Engineer: A phenylalanine at the end of a helix, just ahead of a loop, marks this site on the transcription antitermination protein NusB from Gammaproteobacteria.

The target sequence is: MSKRKLIESRKSARFFLIQALYQWQIAQNSLSEISANLADNPKFSEANSEYFHEALQGITQKRTELNQLLNPFLDRDIENVDPIERSILWLGAYELENQPDIPYKSVINEAVELAKQFGAEGSHRYINGVLDKLAKTIPSRQAENVK

The starting nanobody is: QVQLVESGGGSVQAGGSLRLSCAASGNTDSLNYVGWFRQAPGKEREGVAALMKEGNFAYYADSVKGRFTVSLDNAKNTVYLQMNSLKPEDTALYYCAATTGEGLLSFFYPERIDYWGQGTQVTVSA

The two are predicted to dock like this:
């Protein structure tokens, strides 16, 4: 798989992660049920399956930690953030903390693009602001801010 | 230009079901989001369900979640709203809506909607 196709398959995985995380918050379905339902969508075959499942499991297992990381930078309690925006914030925070091979600017840019697709007017500015502040506090990301 | 024509409205007793249809014609490939609004007498128009055509992802207002299902038949350019477990509070004029804009959540603001249908009446008796 080319580097370009790997990047594109991860973008597709992030798209489906927002849908999965939304369903996980709203429904009583297991992660395996959610994943099986998404796999019925033909476009899901374009998504990076390993990345999707790793991130979905990681985010849902780390919900409390991710909320703690995000809370200082939110303008309201995480429970009052729309589930779509919360899902994007969770994915962004997860990647910032757990995916050091993805440049932090790429993490934020991908989250902004998701916010444009799924959010309301202004969602992308809110997401960008929160994740930018968070990134500056993560030790593994300190070197990226030198320049 | 896009035109939206609703059908399938009617009267039903509480607990019943109805399926609304919205036939879309014209330049439908430009649409990013399609879905449904409703307006009860004396109230403002409110969003009910939105479908993001990319990925076929549906988002619902809290008041209808679990009872209503929005779907799209691309071959017929027809948007459906399956309404189950209907309540008297669901009585309203239902509008098909579509937009070329961005943002799934933006769909729930009527000023973001590019195209409206004429509406179909749904009446739910106690």
């Amino acid at each position: 798989m080319s580097k370009r196709k790997l990047i594109e398959s991860r973008k597709s995985a992030r798209f489906f992660l927002i849908q999965a995380l939304y369903q996980w918050q709203i429904a009583q379905n297991s992660l395996s049920e959610i994943s099986a339902n998404l796999a019925d969508n033909p476009k899901f075959s374009e998504a990076n399956s390993e990345y999707f499942h790793e991130a979905l499991q990681g985010i849902t297992q780390k919900r409390t930690e991710l909320n703690q990381l995000l809370n200082p930078f939110l303008d309201r309690d995480i429970e009052n953030v729309d589930p779509i925006e919360r899902s994007i914030l969770w994915l962004g925070a997860y990647e910032l903390e757990n995916q050091p091979d993805i440049p932090y600017k790429s993490v934020i840019n991908e989250a902004v693009e998701l916010a444009k697709q799924f959010g309301a007017e202004g969602s992308h500015r809110y997401i960008n602001g929160v994740l930018d502040k968070l990134a500056k506090t993560i030790p593994s990301r300190q070197a990226e801010n030198v320049k | 230009q896009v035109q939206l024509v609703e059908s399938g409205g009617g009267s039903v007793q509480a607990g019943g079901s109805l399926r609304l249809s919205c036939a879309a014609s014209g330049n439908t490939d430009s649409l990013n989001y399609v879905g449904w609004f409703r307006q009860a007498p004396g109230k403002e128009r409110e969003g009910v369900a939105a479908l993001m055509k990319e990925g076929n992802f549906a988002y619902y207002a809290d008041s209808v979640k679990g009872r209503f299902t929005v779907s799209l038949d691309n071959a017929k350019n027809t948007v459906y709203l399956q309404m189950n477990s209907l309540k008297p509070e669901d009585t309203a004029l239902y509008y098909c809506a579509a937009t070329t804009g961005e943002g799934l959540l933006s769909f729930f603001y009527p000023e973001r909607i590019d195209y409206w249908g004429q509406g179909t009446q749904v009446t739910v008796s106690a």

How do they meet?

Analyst: Every structure and outcome here is a computed prediction, and none comes from an assay. Numbering runs sequentially along each chain, with no antibody scheme. That phenylalanine is the target's Phe118. The binder's CDR2 lays Met52, Phe57 and Tyr59 across the patch it forms with target Phe15, Tyr22 and Ile84. In CDR3, binder residues Gly103 to Ser106 hydrogen-bond to the target backbone between Lys116 and Glu121.

Engineer: What does p.Tyr109Arg do in CDR3?

Analyst: It ranks lower than the start. The binder's tyrosine grazes target Ala120, while arginine finds no lasting partner. A flexible, charged side chain may suit that small nonpolar neighbor less well, though so light a contact explains little.

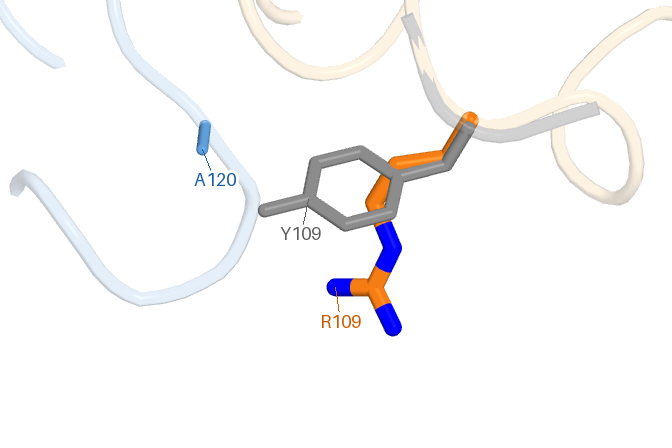
The p.Tyr109Arg mutation near target Ala120, with the old side chain gray, the new one orange and the target blue. In every panel, a dashed line is a polar contact in that particular model; some don't hold up in repeat predictions, and the text doesn't count them.

Engineer: And p.Phe57Ile, in CDR2?

Analyst: Predicted binding is greatly reduced. Binder Phe57 nestles among target Gln19, Tyr22, Ile84 and Phe118, and with isoleucine the nanobody cannot be placed reliably. A shorter, branched side chain probably fails to span this patch as a flat ring does.

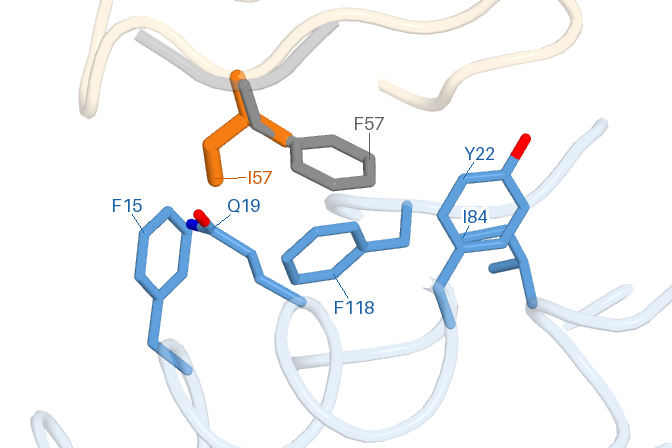
The p.Phe57Ile variant laid onto the earlier pose, with target Phe15, Gln19, Tyr22, Ile84 and Phe118.

Engineer: How does p.Met52Leu fare in the same loop?

Analyst: It is computed to be unfavorable. Leucine meets target Phe15, Gln117 and Phe118 just as methionine does, but binder Ser106 loses its backbone hydrogen bond with target Gly119. The different shape may shift how neighboring CDR3 sits.

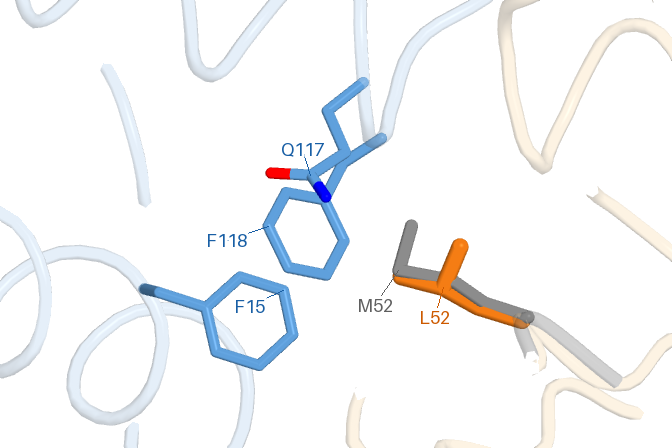
The p.Met52Leu mutation with target Phe15, Gln117 and Phe118.

Engineer: What about p.Arg112Lys in CDR3?

Analyst: That is a predicted gain, and it becomes the working design. Both side chains form a salt bridge with target Glu121. Lysine's compact charged tip may fit more easily, but the contacts do not account for the difference.

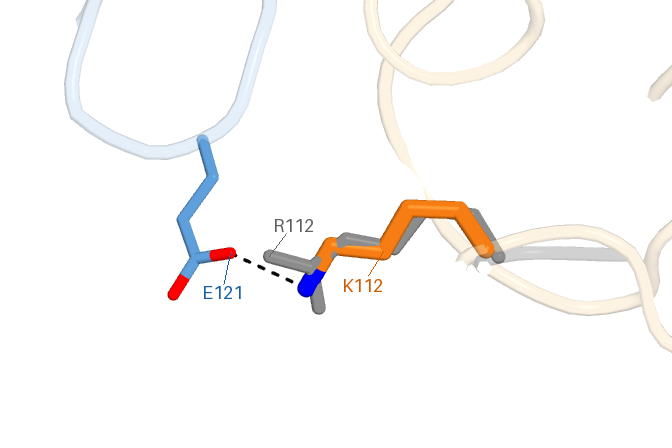
The p.Arg112Lys mutation with target Glu121.

Engineer: With Lys112 in the binder, what does p.Tyr109Arg do?

Analyst: The variant is less likely to bind, by the model. Again the faint contact with target Ala120 disappears and nothing replaces it, so the working design keeps its tyrosine.

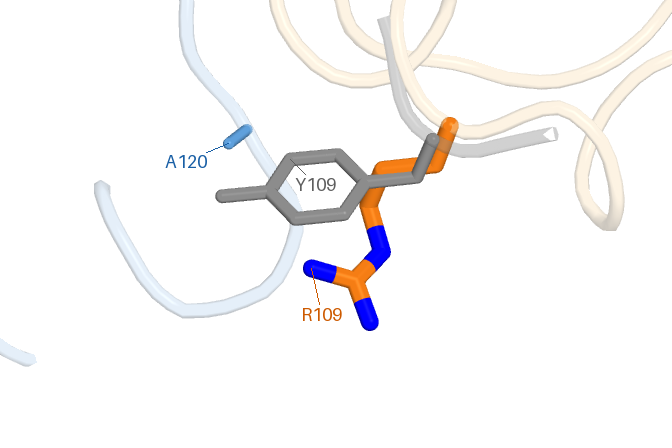
The p.Tyr109Arg mutation beside target Ala120.

Engineer: Suppose one step combines p.Glu54Ser in CDR2 with p.Glu102Asn and p.Lys112Arg in CDR3?

Analyst: It ranks far lower, with no dependable placement on the target. Beforehand, binder Glu54 rests on target Phe15, binder Glu102 brushes target Lys116, and binder Lys112 pairs with target Glu121. The step undoes the lysine gain and removes negative charges that may complement the target's lysines, but the large loss cannot be assigned to one mutation.

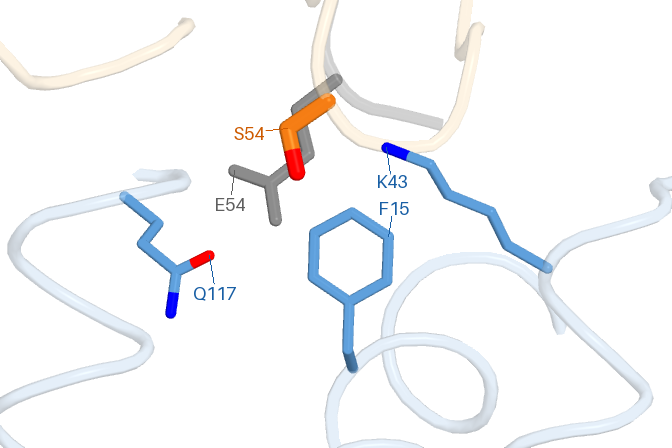
The p.Glu54Ser mutation with target Phe15, Lys43 and Gln117.

Engineer: Where does p.Tyr59His, in CDR2, come out?

Analyst: It ranks lower than the working design. Binder Tyr59 lies against target Tyr22 and Ile84 and hydrogen-bonds to target Asp82. Histidine keeps the packing but bonds to Tyr22 instead, and binder Phe57 loses touch with Ile84. The smaller ring seems unable to reach the carboxylate that tyrosine's hydroxyl serves.

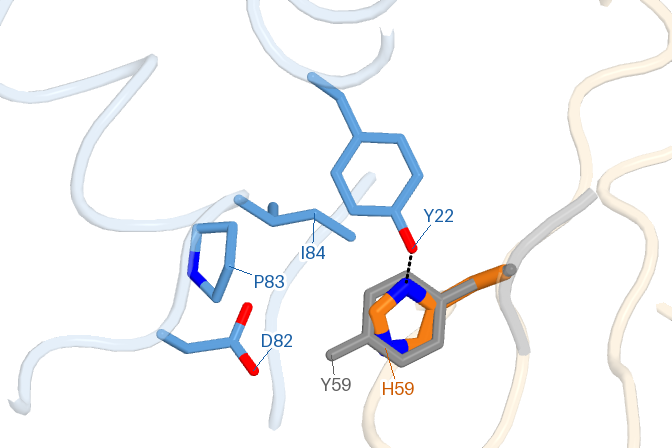
The p.Tyr59His mutation with target Tyr22, Asp82, Pro83 and Ile84.

Engineer: What comes of p.Tyr59Phe together with the CDR3 mutations p.Gly103Leu and p.Leu105Met?

Analyst: A large predicted loss, and the bound arrangement becomes uncertain. Phenylalanine lacks the hydroxyl for target Asp82. In the working design, binder Gly103 pairs backbones with target Lys116, while binder Leu105 touches target Asp82, Ile84, Gly119 and Ala120 and bonds to the backbone of Phe118 and Gly119. New bulk or shape could upset that close fit, although no single cause is isolated.

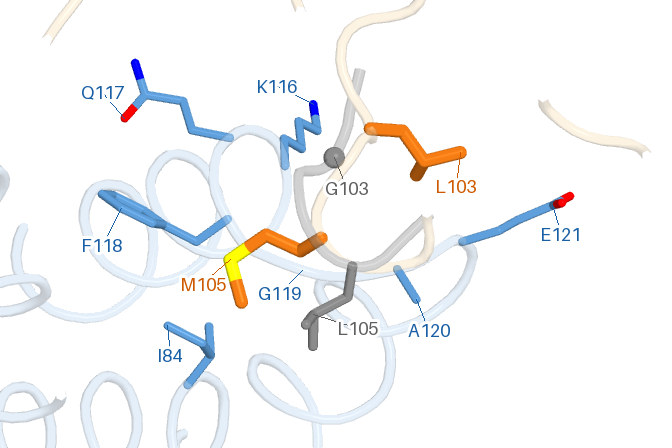
The p.Leu105Met and p.Gly103Leu mutations laid onto the earlier pose, with target Ile84 and Lys116 through Glu121.

Engineer: And p.Leu104Tyr, between those CDR3 positions?

Analyst: By the model, it is much less likely to bind. Binder Leu104 leans on target Phe118 while its backbone bonds with target Gln117 and Gly119. Tyrosine yields no trustworthy pose, perhaps because its larger, polar-tipped ring cannot fit while the backbones stay paired.

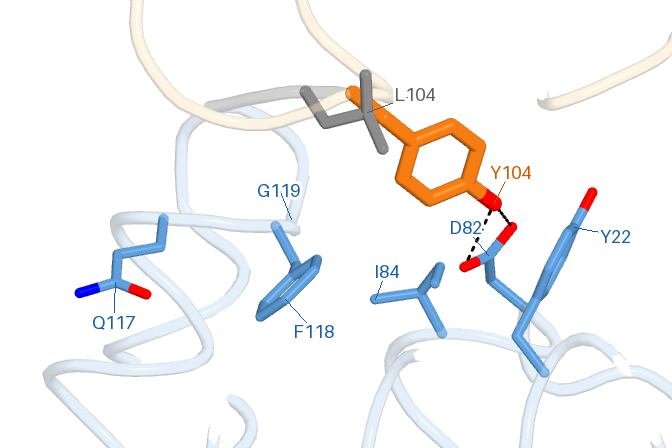
The p.Leu104Tyr mutation with target Tyr22, Asp82, Ile84 and Gln117 through Gly119.

Engineer: In CDR1, what happens with p.Tyr33Phe?

Analyst: Predicted binding is improved, and Phe33 joins Lys112 in the working design. Removing the hydroxyl gives up a hydrogen bond to the backbone of target Gln117, leaving only a glancing contact. However, binder Leu104 gains a backbone bond with target Phe118. One reading is that CDR3 settles better once the hydroxyl is out of the way.

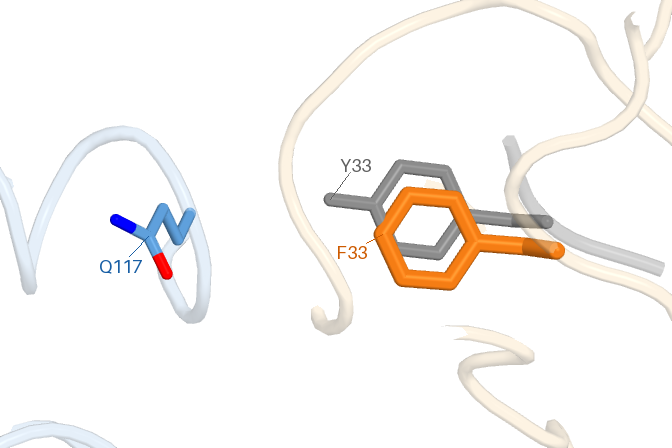
The p.Tyr33Phe mutation with target Gln117.

Engineer: How about p.Asn56Gly in CDR2, plus p.Tyr109Arg and p.Glu111His in CDR3?

Analyst: That step is computed to be strongly unfavorable. Binder positions 56 and 109 lose their light contacts with target Asn41 and Ala120, respectively, and position 111 has no stable partner either way. The arginine is already a predicted loss alone, but these small contact changes do not explain the size of the drop.

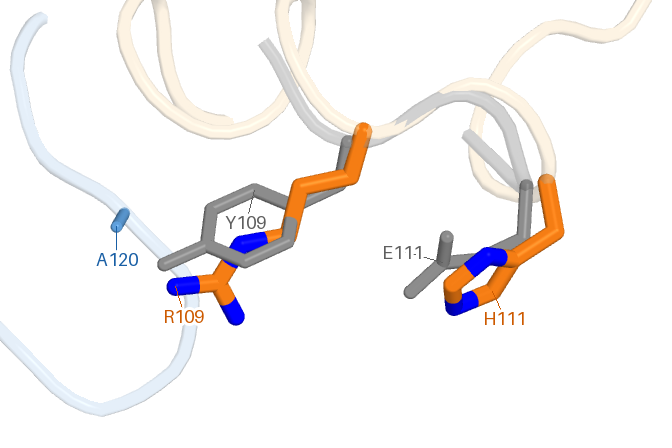
The p.Tyr109Arg and p.Glu111His mutations with target Ala120.

Engineer: And p.Asn56Gly by itself?

Analyst: Predicted binding is reduced. The marginal contact with target Asn41 goes, and binder Glu54 comes away from target Phe15. Glycine may loosen the CDR2 turn, which could also contribute to the previous step's result.

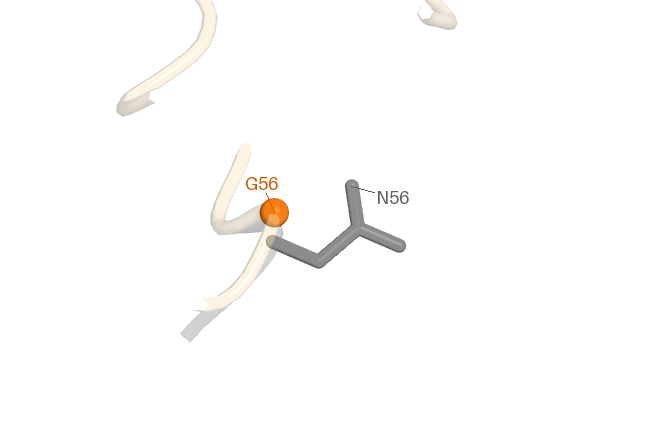
The p.Asn56Gly mutation, with no target residue near enough to draw.

Engineer: What does the model make of p.Met52Trp in CDR2?

Analyst: It ranks lower. Binder Met52 now sits against target Phe15 and Phe118. Tryptophan keeps those and adds target Gln117, yet binder Glu54 loses its contact with Phe15. Since leucine is also unfavorable, this spot seems to prefer methionine's slender, flexible chain.

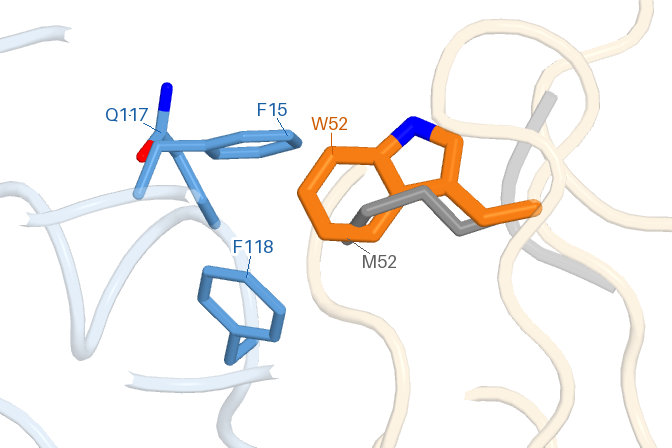
The p.Met52Trp mutation with target Phe15, Gln117 and Phe118.

Engineer: Back in CDR3, what follows from p.Gly103Asn?

Analyst: Predicted binding is sharply reduced. Asparagine still hydrogen-bonds to the backbone of target Lys116, and binder Glu54 gains a bond to target Gln117. But binder Leu104 loses its backbone bonds with target Phe118 and Gly119, and binder Ser106 loses its own with Gly119. Glycine probably permits a loop shape that a side chain disturbs, which also fits the earlier step containing leucine here.

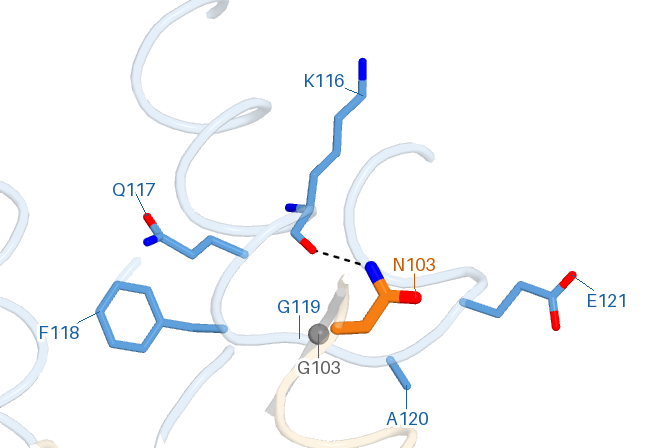
The p.Gly103Asn mutation with target Lys116 through Glu121.

Engineer: How does p.Asn56Ser compare, in CDR2?

Analyst: It is a predicted loss. Serine skims target Asn41 much as asparagine does, so the contacts offer no explanation. Taken with the glycine result, it suggests that asparagine helps shape the binder's own turn.

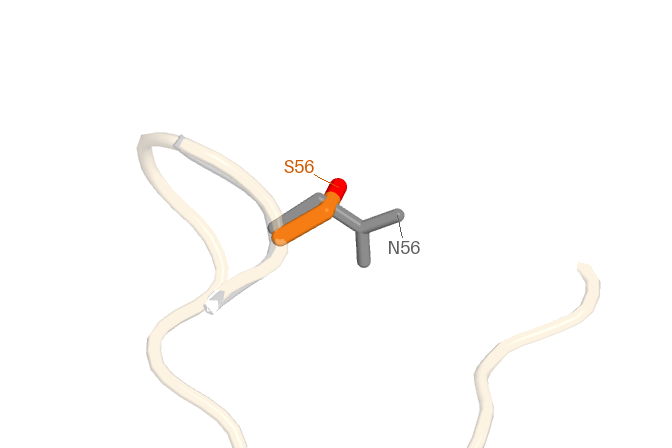
The p.Asn56Ser mutation, with no target residue near enough to draw.

Engineer: And p.Glu54Tyr, nearby?

Analyst: That ranks far lower. Tyrosine retains the contact with target Phe15 and also reaches target Lys43, so lost packing is no explanation. A negative charge may matter beside that lysine, which is consistent with the earlier step containing serine here.

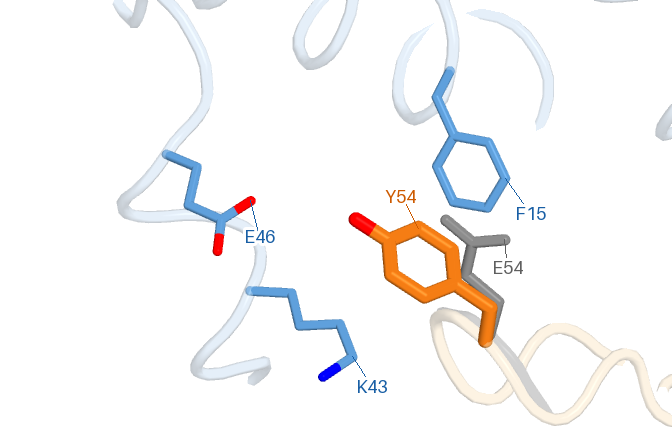
The p.Glu54Tyr mutation with target Phe15, Lys43 and Glu46.

Engineer: What about p.Asn32Tyr in CDR1 with p.Gly101Leu and p.Pro110Gly in CDR3?

Analyst: The combination is computed to be favorable, and all three enter the working design. None of these positions holds a steady contact with the target, before or after. Elsewhere, binder Glu54 trades target Phe15 for a salt bridge with Lys43, while binder Glu102 and Tyr109 settle against target Gln117 and Ala120, respectively. The backbone bonds from binder Gly55 to target Asn41 and from binder Leu104 to target Phe118 are lost. The mutations probably act by reshaping the loops, and none can be credited alone.

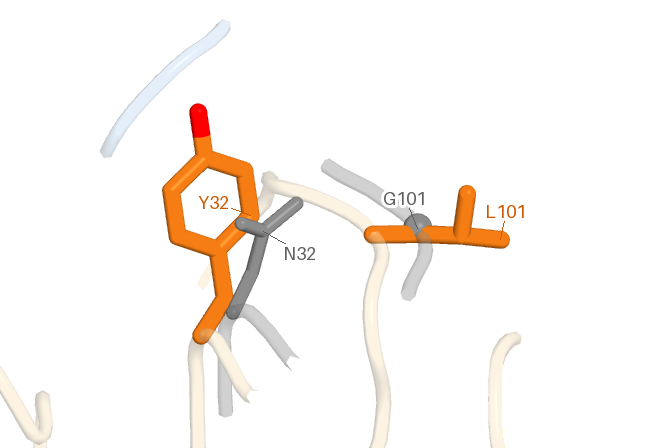
The p.Asn32Tyr and p.Gly101Leu mutations, with no target residue near enough to draw.

Engineer: Which design ranks highest overall?

Analyst: The one carrying p.Asn32Tyr, p.Tyr33Phe, p.Gly101Leu, p.Pro110Gly and p.Arg112Lys. It ranks far higher than the start, and its interface is predicted with confidence.

Its sequence is: QVQLVESGGGSVQAGGSLRLSCAASGNTDSLYFVGWFRQAPGKEREGVAALMKEGNFAYYADSVKGRFTVSLDNAKNTVYLQMNSLKPEDTALYYCAATTLEGLLSFFYGEKIDYWGQGTQVTVSA

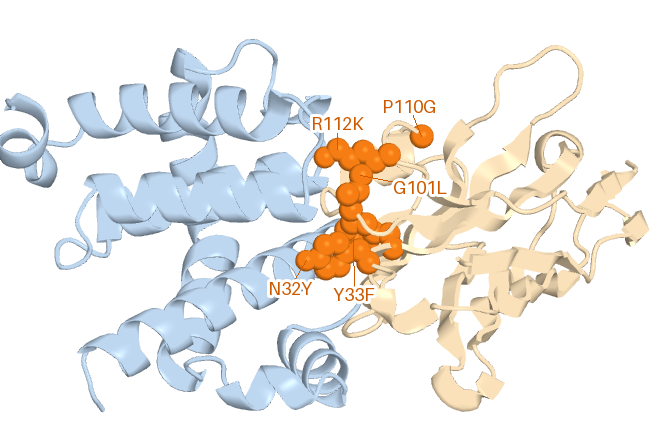
The whole final complex, with the target pale blue, the binder pale orange and side chains that differ from the start as orange spheres.

Engineer: So what does this target want from a binder?

Analyst: The predictions favor a closely fitted cover for target Phe15, Tyr22, Ile84 and Phe118. On the binder, that means flexible methionine at 52, an aromatic ring at 57, and tyrosine at 59 to reach target Asp82. They also favor CDR3 backbone pairing along target Lys116 to Gly119, with glycine at binder position 103 and leucine at 104. Binder Leu105 and Ser106 continue that pairing, though neither is varied alone.

Around this core, the preferred binder residues are phenylalanine at 33, glutamate at 54 facing target Lys43, asparagine at 56, and tyrosine at 109 against target Ala120. Lysine outranks arginine at binder position 112, although its salt bridge is absent from the final interface, where binder Glu111 lies near target Glu121 and may repel it.

The predictions argue against adding a side chain at binder position 103, putting bulky rings at 52, 54 or 104, shrinking the aromatics at 57 and 59, or placing arginine at 109. Extra contacts do not ensure a predicted gain, and the favored mutations leave the core side chains in place while adjusting their surroundings.